# Reading a minibinder interface on maize POP2

The surface this binder covers on maize mitochondrial gamma-aminobutyrate transaminase POP2 is a patch of strands and loops bordered by helices. It mixes nonpolar side chains with glycines and arginines. Our binder is a helical protein of 77 residues.

Target sequence: GVRGPSIDPIPICRERNIVEHVNKIAPRFQEGIKAFLGSPIVGEIRGLGLILGTEFVDNKSPNDPFPAEWGVGSIFGTECEKRGMLIRVAGDNIMLSPPLIMTPNEVEEIISKFGDALKATEERIGELKSRKN

Starting binder: GIGEMMFEDMEDFEETLAAAAVQEALNAEMTLDKFRSELDFLIDMFKKNSPDDVDDEKFEELKQELLAEFEEEKANQ

In silico complex, binder last:
Amino acid sequence: GVRGPSIDPIPICRERNIVEHVNKIAPRFQEGIKAFLGSPIVGEIRGLGLILGTEFVDNKSPNDPFPAEWGVGSIFGTECEKRGMLIRVAGDNIMLSPPLIMTPNEVEEIISKFGDALKATEERIGELKSRKN
Amino acid sequence: GIGEMMFEDMEDFEETLAAAAVQEALNAEMTLDKFRSELDFLIDMFKKNSPDDVDDEKFEELKQELLAEFEEEKANQ
Repeated sequence: GVRGPSIDPIPICRERNIVEHVNKIAPRFQEGIKAFLGSPIVGEIRGLGLILGTEFVDNKSPNDPFPAEWGVGSIFGTECEKRGMLIRVAGDNIMLSPPLIMTPNEVEEIISKFGDALKATEERIGELKSRKN
Repeated sequence: GIGEMMFEDMEDFEETLAAAAVQEALNAEMTLDKFRSELDFLIDMFKKNSPDDVDDEKFEELKQELLAEFEEEKANQ
């Protein structure tokens, strides 16, 4: 057998072209997605480079989770799938990991589709709140 | 268009994080504590979104290597 799993030292400079590319597009990606912190159903958007996590909560409070049976994260995931974005959802948390080689036009497309999926999700939540009353 | 925007496995996450994390932290002039906080957040989010059990020891090793690389590069600036 070979030695067990390990992580080799990671050099600061992977392929220079990839790092330079990510540095060029990540600020817009980060800014564009983080603008959706204005949504009443988004509590947190955080990450590094091209990786961003989003948390859905009611009243922008980690102490006000949506009822689990509403499946808010799954609703958002479904709205993303309708628009050609396959994302992973865990409860009411989602994680975006676009390809490292994506173009600036694709960054704008992701931001636009994220926003559209988010608005659809907000509308669905409004319906759920109305039915509960 | 755009398509799959999810990690296939832990190696994919490691490669994606390593490609940009240290350089972004340097460019943003993050403190060590801030960089550690962001790494903790992303690792926790990956674990929550993973369909498989993940090896906590591997995540600790990854985190320590990225923090060490960050410190080394910061000292060389």

Every structure here is predicted, and every binding outcome is inferred from those structures rather than measured. Each round mutates the binder and compares the variant with the parent sequence, the best design so far.

## 1. Ser50→Tyr

Is the Ser50→Tyr variant a poorer binder than the parent sequence? No, it is predicted to be far better. The loop serine has no consistent partner, whereas tyrosine lies against target Arg88, and binder Asn49 gains a hydrogen bond to the backbone of target Val89. An aromatic ring plausibly gives arginine the broad face that serine lacks. We keep Tyr50.

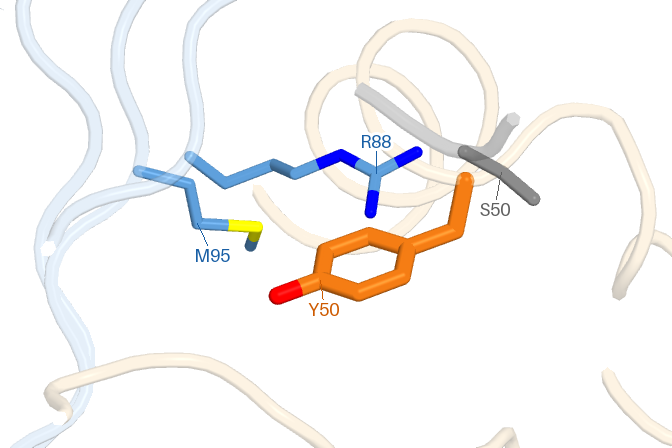
Ser50→Tyr near target Arg88 and Met95, with the old side chain gray, the new one orange and target residues blue. In every panel, a dashed line is a polar contact in that particular model; the text goes by what most predictions agree on, which may be fewer bonds.

## 2. Met45→Thr

Judge Met45→Thr, in the third helix: does binding drop? No, predicted binding holds steady. The shorter threonine gives up target Gly53 and Asn93 but still meets Met95, suggesting that methionine's full reach is dispensable here. The parent sequence stays.

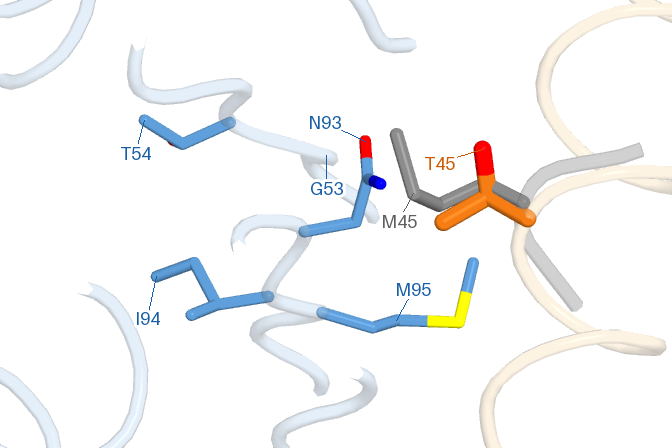
Met45→Thr with target Gly53, Asn93 and Met95.

## 3. Gly1→Arg, Glu24→Leu and Glu38→Asp

Is binding preserved, improved or reduced following Gly1→Arg, Glu24→Leu and Glu38→Asp together? Reduced, in the prediction. The binder's first residue only grazes the target either way, and its Asp38 retains the salt bridge to target Arg46. Binder Leu24 still touches target Leu48 but loses the hydrogen bond to the Gly49 backbone. That loss is a reasonable suspect, although we cannot separate the three mutations. None is kept.

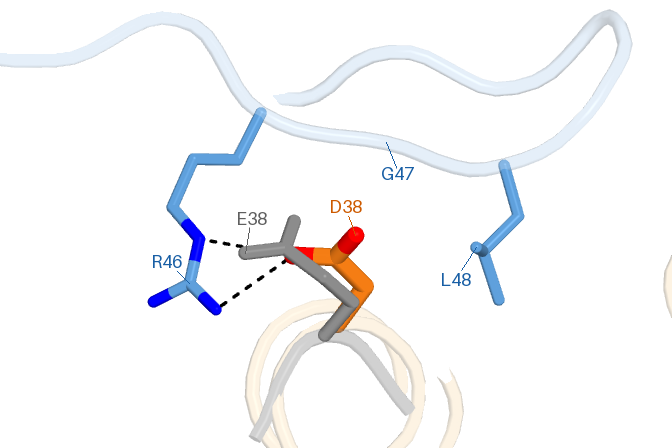
Glu38→Asp with target Arg46, Gly47 and Leu48.

## 4. Ala20→Gly

Is this binder improved by Ala20→Gly? The prediction suggests so. Both residues merely brush target Val22, Asn23 and Gly49, so local contacts do not explain it. Glycine may ease the turn between the first two helices; elsewhere, binder Leu39 gains contact with target Leu48. Gly20 carries forward.

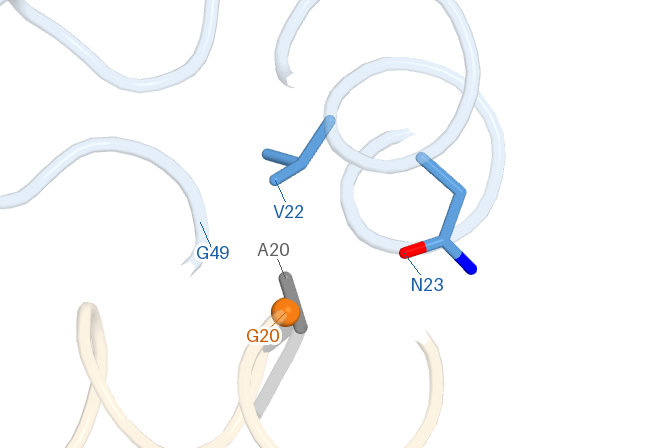
Ala20→Gly with target Val22, Asn23 and Gly49.

## 5. Phe13→Val

Suppose Phe13→Val is introduced into the first helix. What happens to binding? It is expected to weaken sharply. Phenylalanine reaches target Ile51, while valine finds no lasting contact, and binder Leu17 also loses target Leu48. Valine is hydrophobic too, but apparently too short for the job. Phe13 stays.

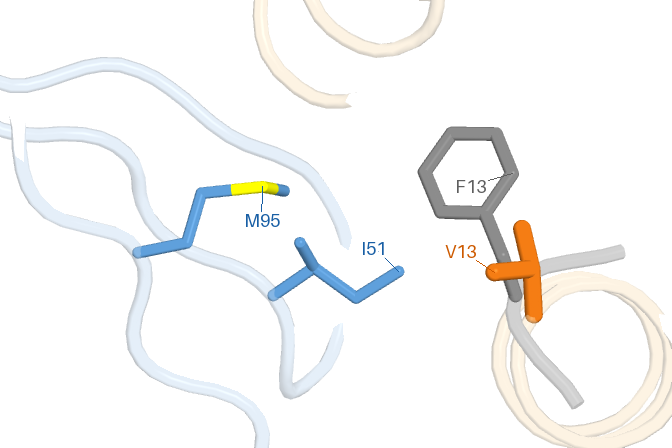
Phe13→Val with target Ile51 and Met95.

## 6. Tyr50→Trp

Good or bad for binding: Tyr50→Trp? Bad, as modelled. Tryptophan maintains the contact with target Arg88 and adds Met95, so the contacts alone do not account for the decline. Perhaps tyrosine's smaller ring fits this spot more comfortably. We retain Tyr50.

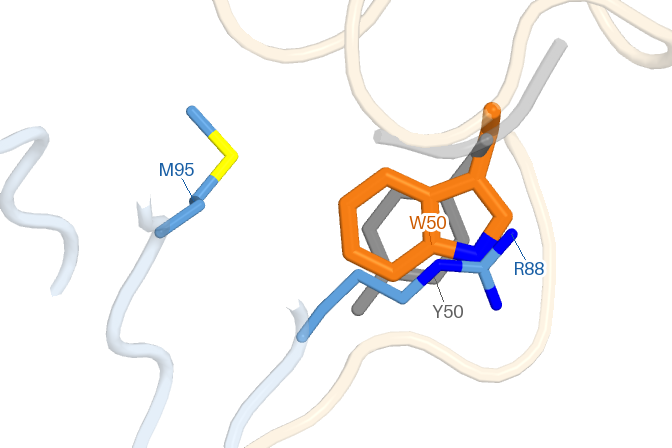
Tyr50→Trp with target Arg88 and Met95.

## 7. Met6→Arg

Does Met6→Arg, in the opening loop, make a poorer binder? No, the prediction is for an equivalent one. Either side chain lies along target Leu86, Ile87 and Arg88, arginine presumably using its hydrocarbon stem. Binder Gly3 loses a backbone hydrogen bond to target Gly84 without evident cost. Met6 remains.

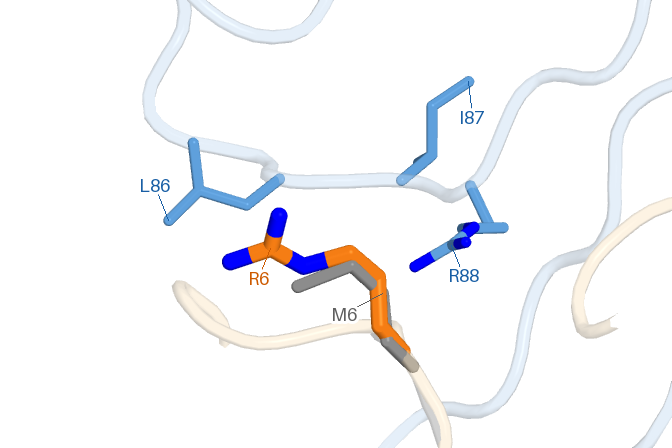
Met6→Arg with target Leu86, Ile87 and Arg88.

## 8. Leu42→Tyr

Consider Leu42→Tyr, in the third helix: does binding drop? Yes, computed binding drops steeply. Leucine nestles against target Gly47, Leu48 and Ile51. Tyrosine trades Ile51 for Arg46 and hydrogen-bonds to the Gly47 backbone, while binder Phe35 loses target Leu48. The larger, more polar side chain probably disturbs a close nonpolar fit, and its hydrogen bond does not compensate. Leu42 stays.

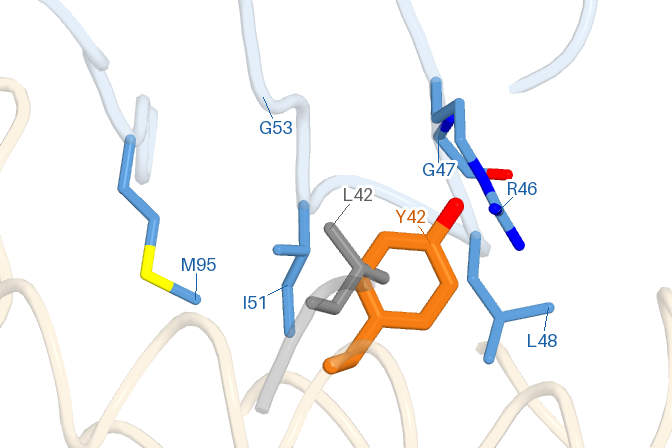
Leu42→Tyr with target Arg46, Gly47, Leu48 and Ile51.

## 9. Ser37→Val

Does Ser37→Val preserve, improve or reduce binding? It is predicted to preserve it. This third-helix serine hydrogen-bonds to target Arg46, which valine only skims. Those bonds may be worth little because water can replace them. We leave the parent sequence unchanged.

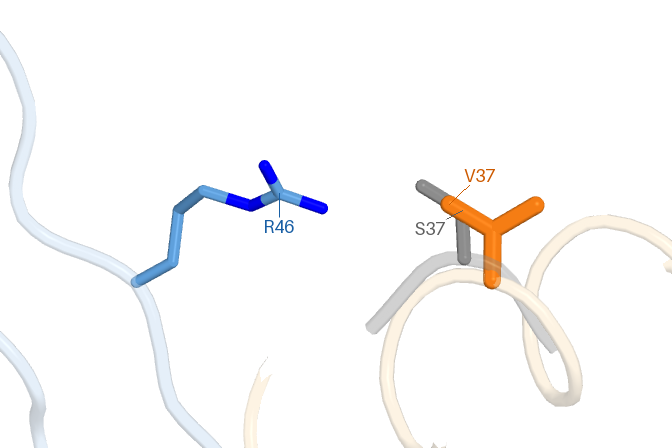
Ser37→Val with target Arg46.

## 10. Glu24→Ser

Is the binder improved by Glu24→Ser, in the second helix? It appears so in the model. Serine keeps both the contact with target Leu48 and a hydrogen bond to the Gly49 backbone. Elsewhere, binder Ile2, Met30 and Glu38 settle against target Lys113, Leu48 and Arg46, respectively. A small neutral group may satisfy that backbone without the cost of partly burying a charge. We adopt Ser24.

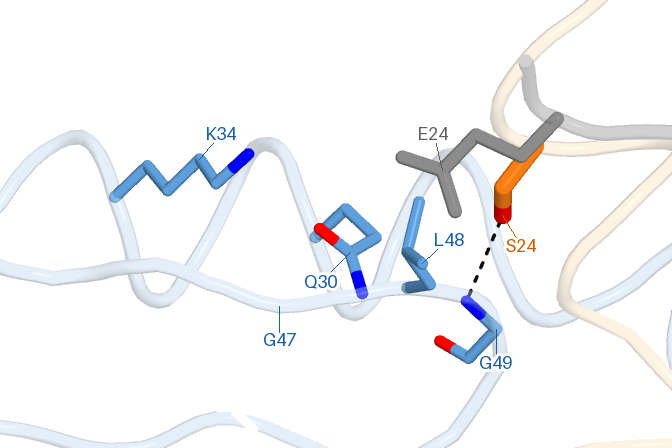
Glu24→Ser with target Gly47, Leu48 and Gly49.

## 11. Leu17→Tyr

Imagine Leu17→Tyr in the first helix. What becomes of binding? It is predicted to weaken greatly. Leucine spans target Leu48 and Ile51, whereas tyrosine scarcely meets Ile51 and leaves Leu48 altogether. Binder Met5 also loses side-chain contact with target Ser97 and Pro99. The ring likely cannot fit where leucine sits, and we keep Leu17.

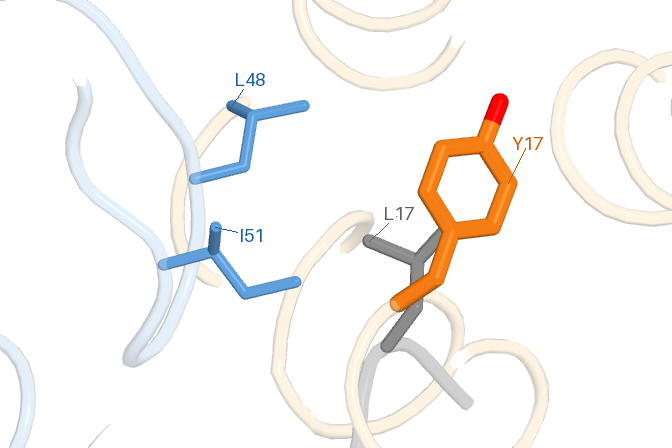
Leu17→Tyr with target Leu48 and Ile51.

## 12. Phe7→Leu, Phe41→Trp and Asn49→Met

Good or bad for binding: Phe7→Leu, Phe41→Trp and Asn49→Met at once? Good, by the prediction. Binder Leu7 holds target Ile51 and Ser97 but releases Met95, and binder Trp41 covers target Arg46 and Gly53 as before.

At the end of the binder's third helix, Met49 gives up asparagine's hydrogen bond to the backbone of target Ala90. It keeps Arg88 and spreads across Val89, Ala90, Asn93, Ile94 and Met95. A flexible nonpolar chain may suit this strand surface, but its effect is not isolated. All three mutations carry forward.

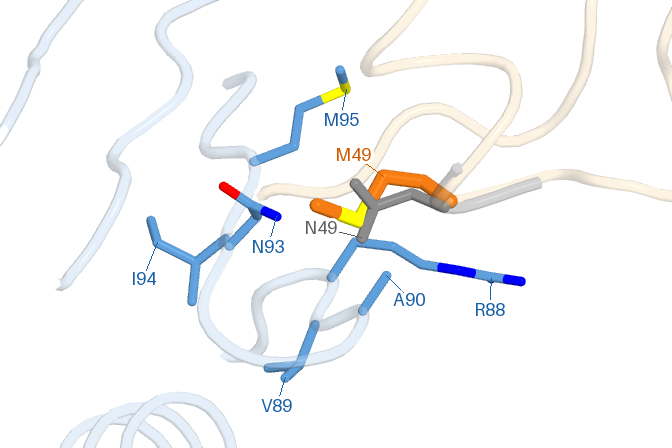
Asn49→Met with target Arg88 to Ala90 and Asn93 to Met95.

## 13. Ser37→Tyr

Is the Ser37→Tyr variant poorer than the parent sequence? No, its computed binding is equivalent. Tyrosine rests against target Arg46 in place of serine's hydrogen bond. With valine also tolerated, this position seems undemanding. Ser37 remains.

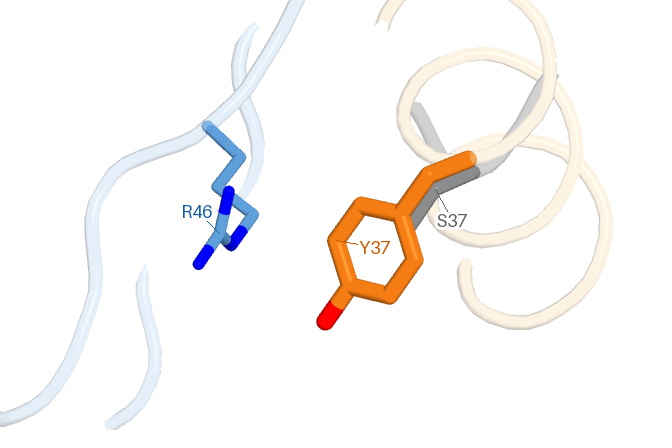
Ser37→Tyr with target Arg46.

## 14. Glu8→Lys

Weigh the charge reversal Glu8→Lys: does binding fall? No, it holds level in the model. Neither loop residue engages the target consistently, which probably explains the indifference to charge. Glu8 stays.

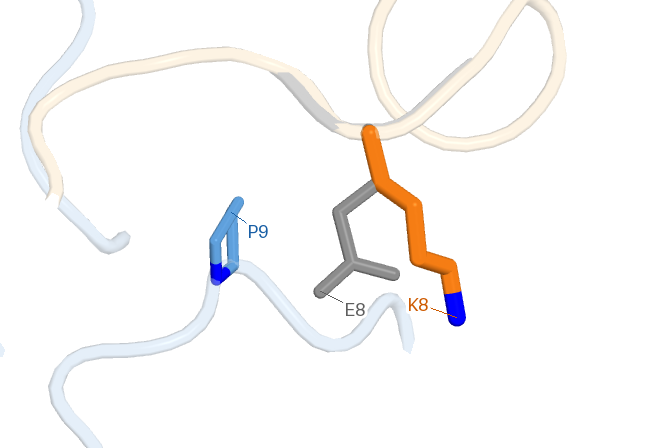
Glu8→Lys with target Pro9.

## 15. Thr16→Tyr

Following Thr16→Tyr, is binding preserved, improved or reduced? Preserved, as predicted. From the first helix, threonine touches target Leu50, Ile51 and Leu100. Tyrosine adds Ser97 and Pro98, with a hydrogen bond to the latter's backbone. Losses elsewhere may offset this, since binder Ile2 leaves target Glu106 and binder Met30 leaves target Leu48. We retain Thr16.

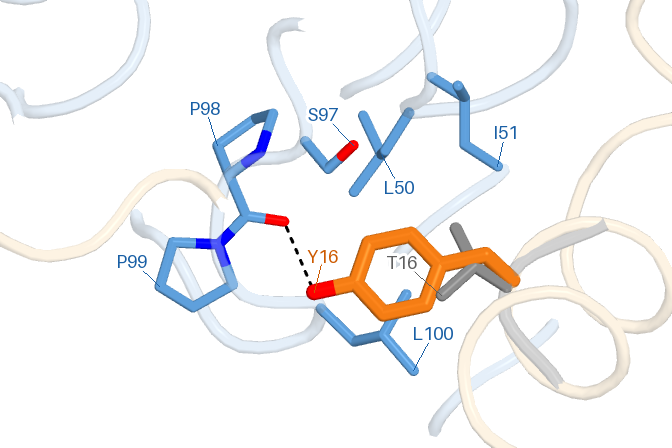
Thr16→Tyr with target Leu50, Ile51 and Ser97 to Leu100.

## 16. Trp41→Phe

Is the binder improved by the reversion Trp41→Phe? It appears not; predicted binding hardly changes. Both rings cover target Arg46 and Gly53. This suggests that the gain in round 12 comes from binder Leu7, Met49 or both. The parent sequence keeps Trp41.

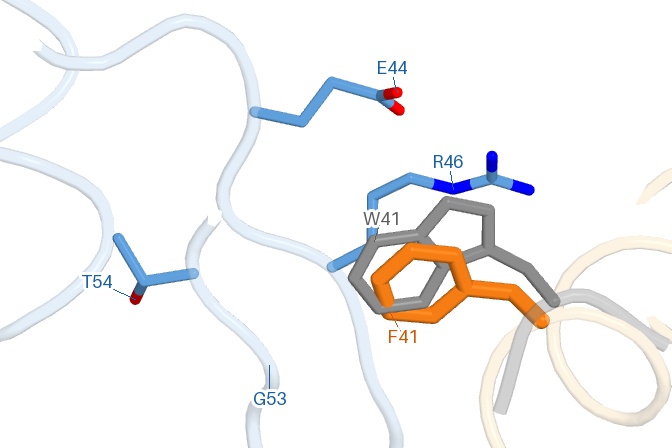
Trp41→Phe with target Glu44, Arg46 and Gly53.

## 17. Ala19→Ile

Suppose we introduce Ala19→Ile at the end of the first helix. What happens? Little change in binding is expected. Alanine touches target Val22, and isoleucine extends to Ile18 and Val19 as well. Extra nonpolar contact with this target helix apparently buys little, and Ala19 stays.

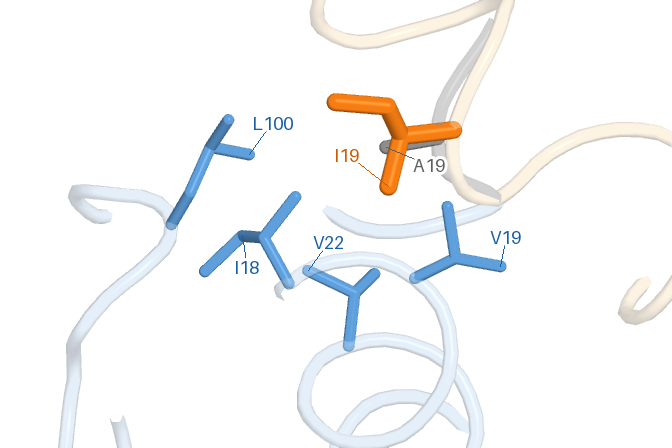
Ala19→Ile with target Ile18, Val19 and Val22.

## 18. Gln23→Met

Is Gln23→Met, in the second helix, good or bad for binding? Bad, according to the prediction. Glutamine meets target Asn23, and methionine reaches on to Ala26 and Pro27. However, binder Ala21 and Ser24 lose target Leu48, and binder Leu7 loses target Ile51. The new contacts may draw the helix away from more valuable ones. We keep Gln23.

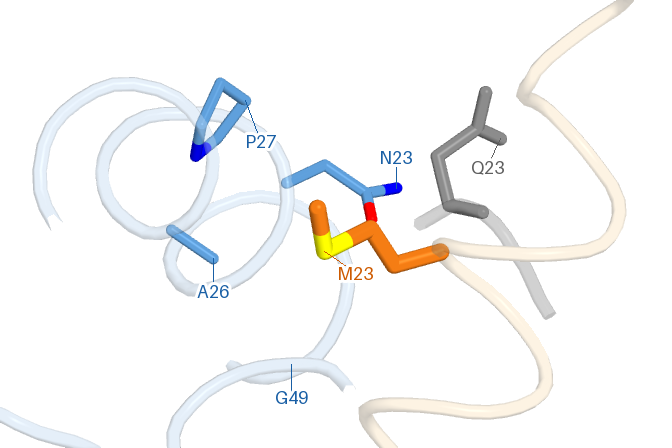
Gln23→Met with target Asn23, Ala26 and Pro27.

## What does this target want from a binder?

The best design carries Phe7→Leu, Ala20→Gly, Glu24→Ser, Phe41→Trp, Asn49→Met and Ser50→Tyr. It is predicted to bind far better than the start, with a confidently modelled interface.

Final binder: GIGEMMLEDMEDFEETLAAGAVQSALNAEMTLDKFRSELDWLIDMFKKMYPDDVDDEKFEELKQELLAEFEEEKANQ

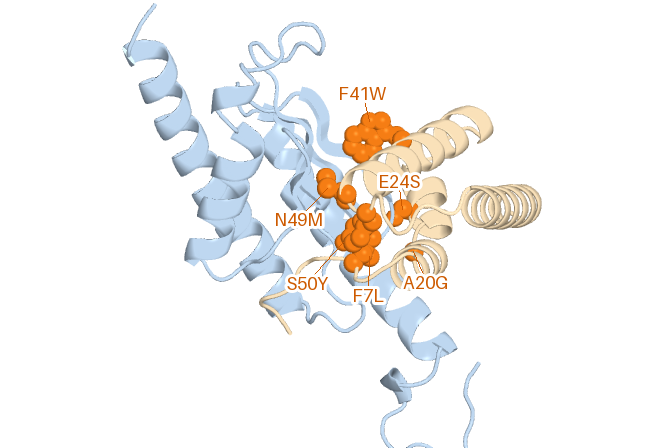
The final complex, with the target pale blue, the binder pale orange and side chains that differ from the start as orange spheres.

The predictions favor well-fitted nonpolar side chains around target Leu48 and Ile51: phenylalanine at binder position 13 and leucines at 17 and 42. Beside target Arg88, they favor tyrosine at binder position 50 over serine or tryptophan, with Met49 and Leu7 supported only in combination. They also prefer glycine at the binder's turn at 20 and a small hydrogen-bonding serine at 24. Either tested aromatic ring serves at 41.

The final model also pairs the backbone of the binder's opening loop with target Leu86 and Ser97, and binder Glu38 with target Arg46, though no round tests removing these links. Binder positions 6, 8, 16, 19, 37 and 45 tolerate the substitutions tried.

The predictions argue against shrinking binder Phe13 to valine, placing tyrosine at 17 or 42, or using methionine at 23. Each of these variants gives up contact with target Leu48 and Ile51, and new contacts elsewhere do not restore its predicted binding.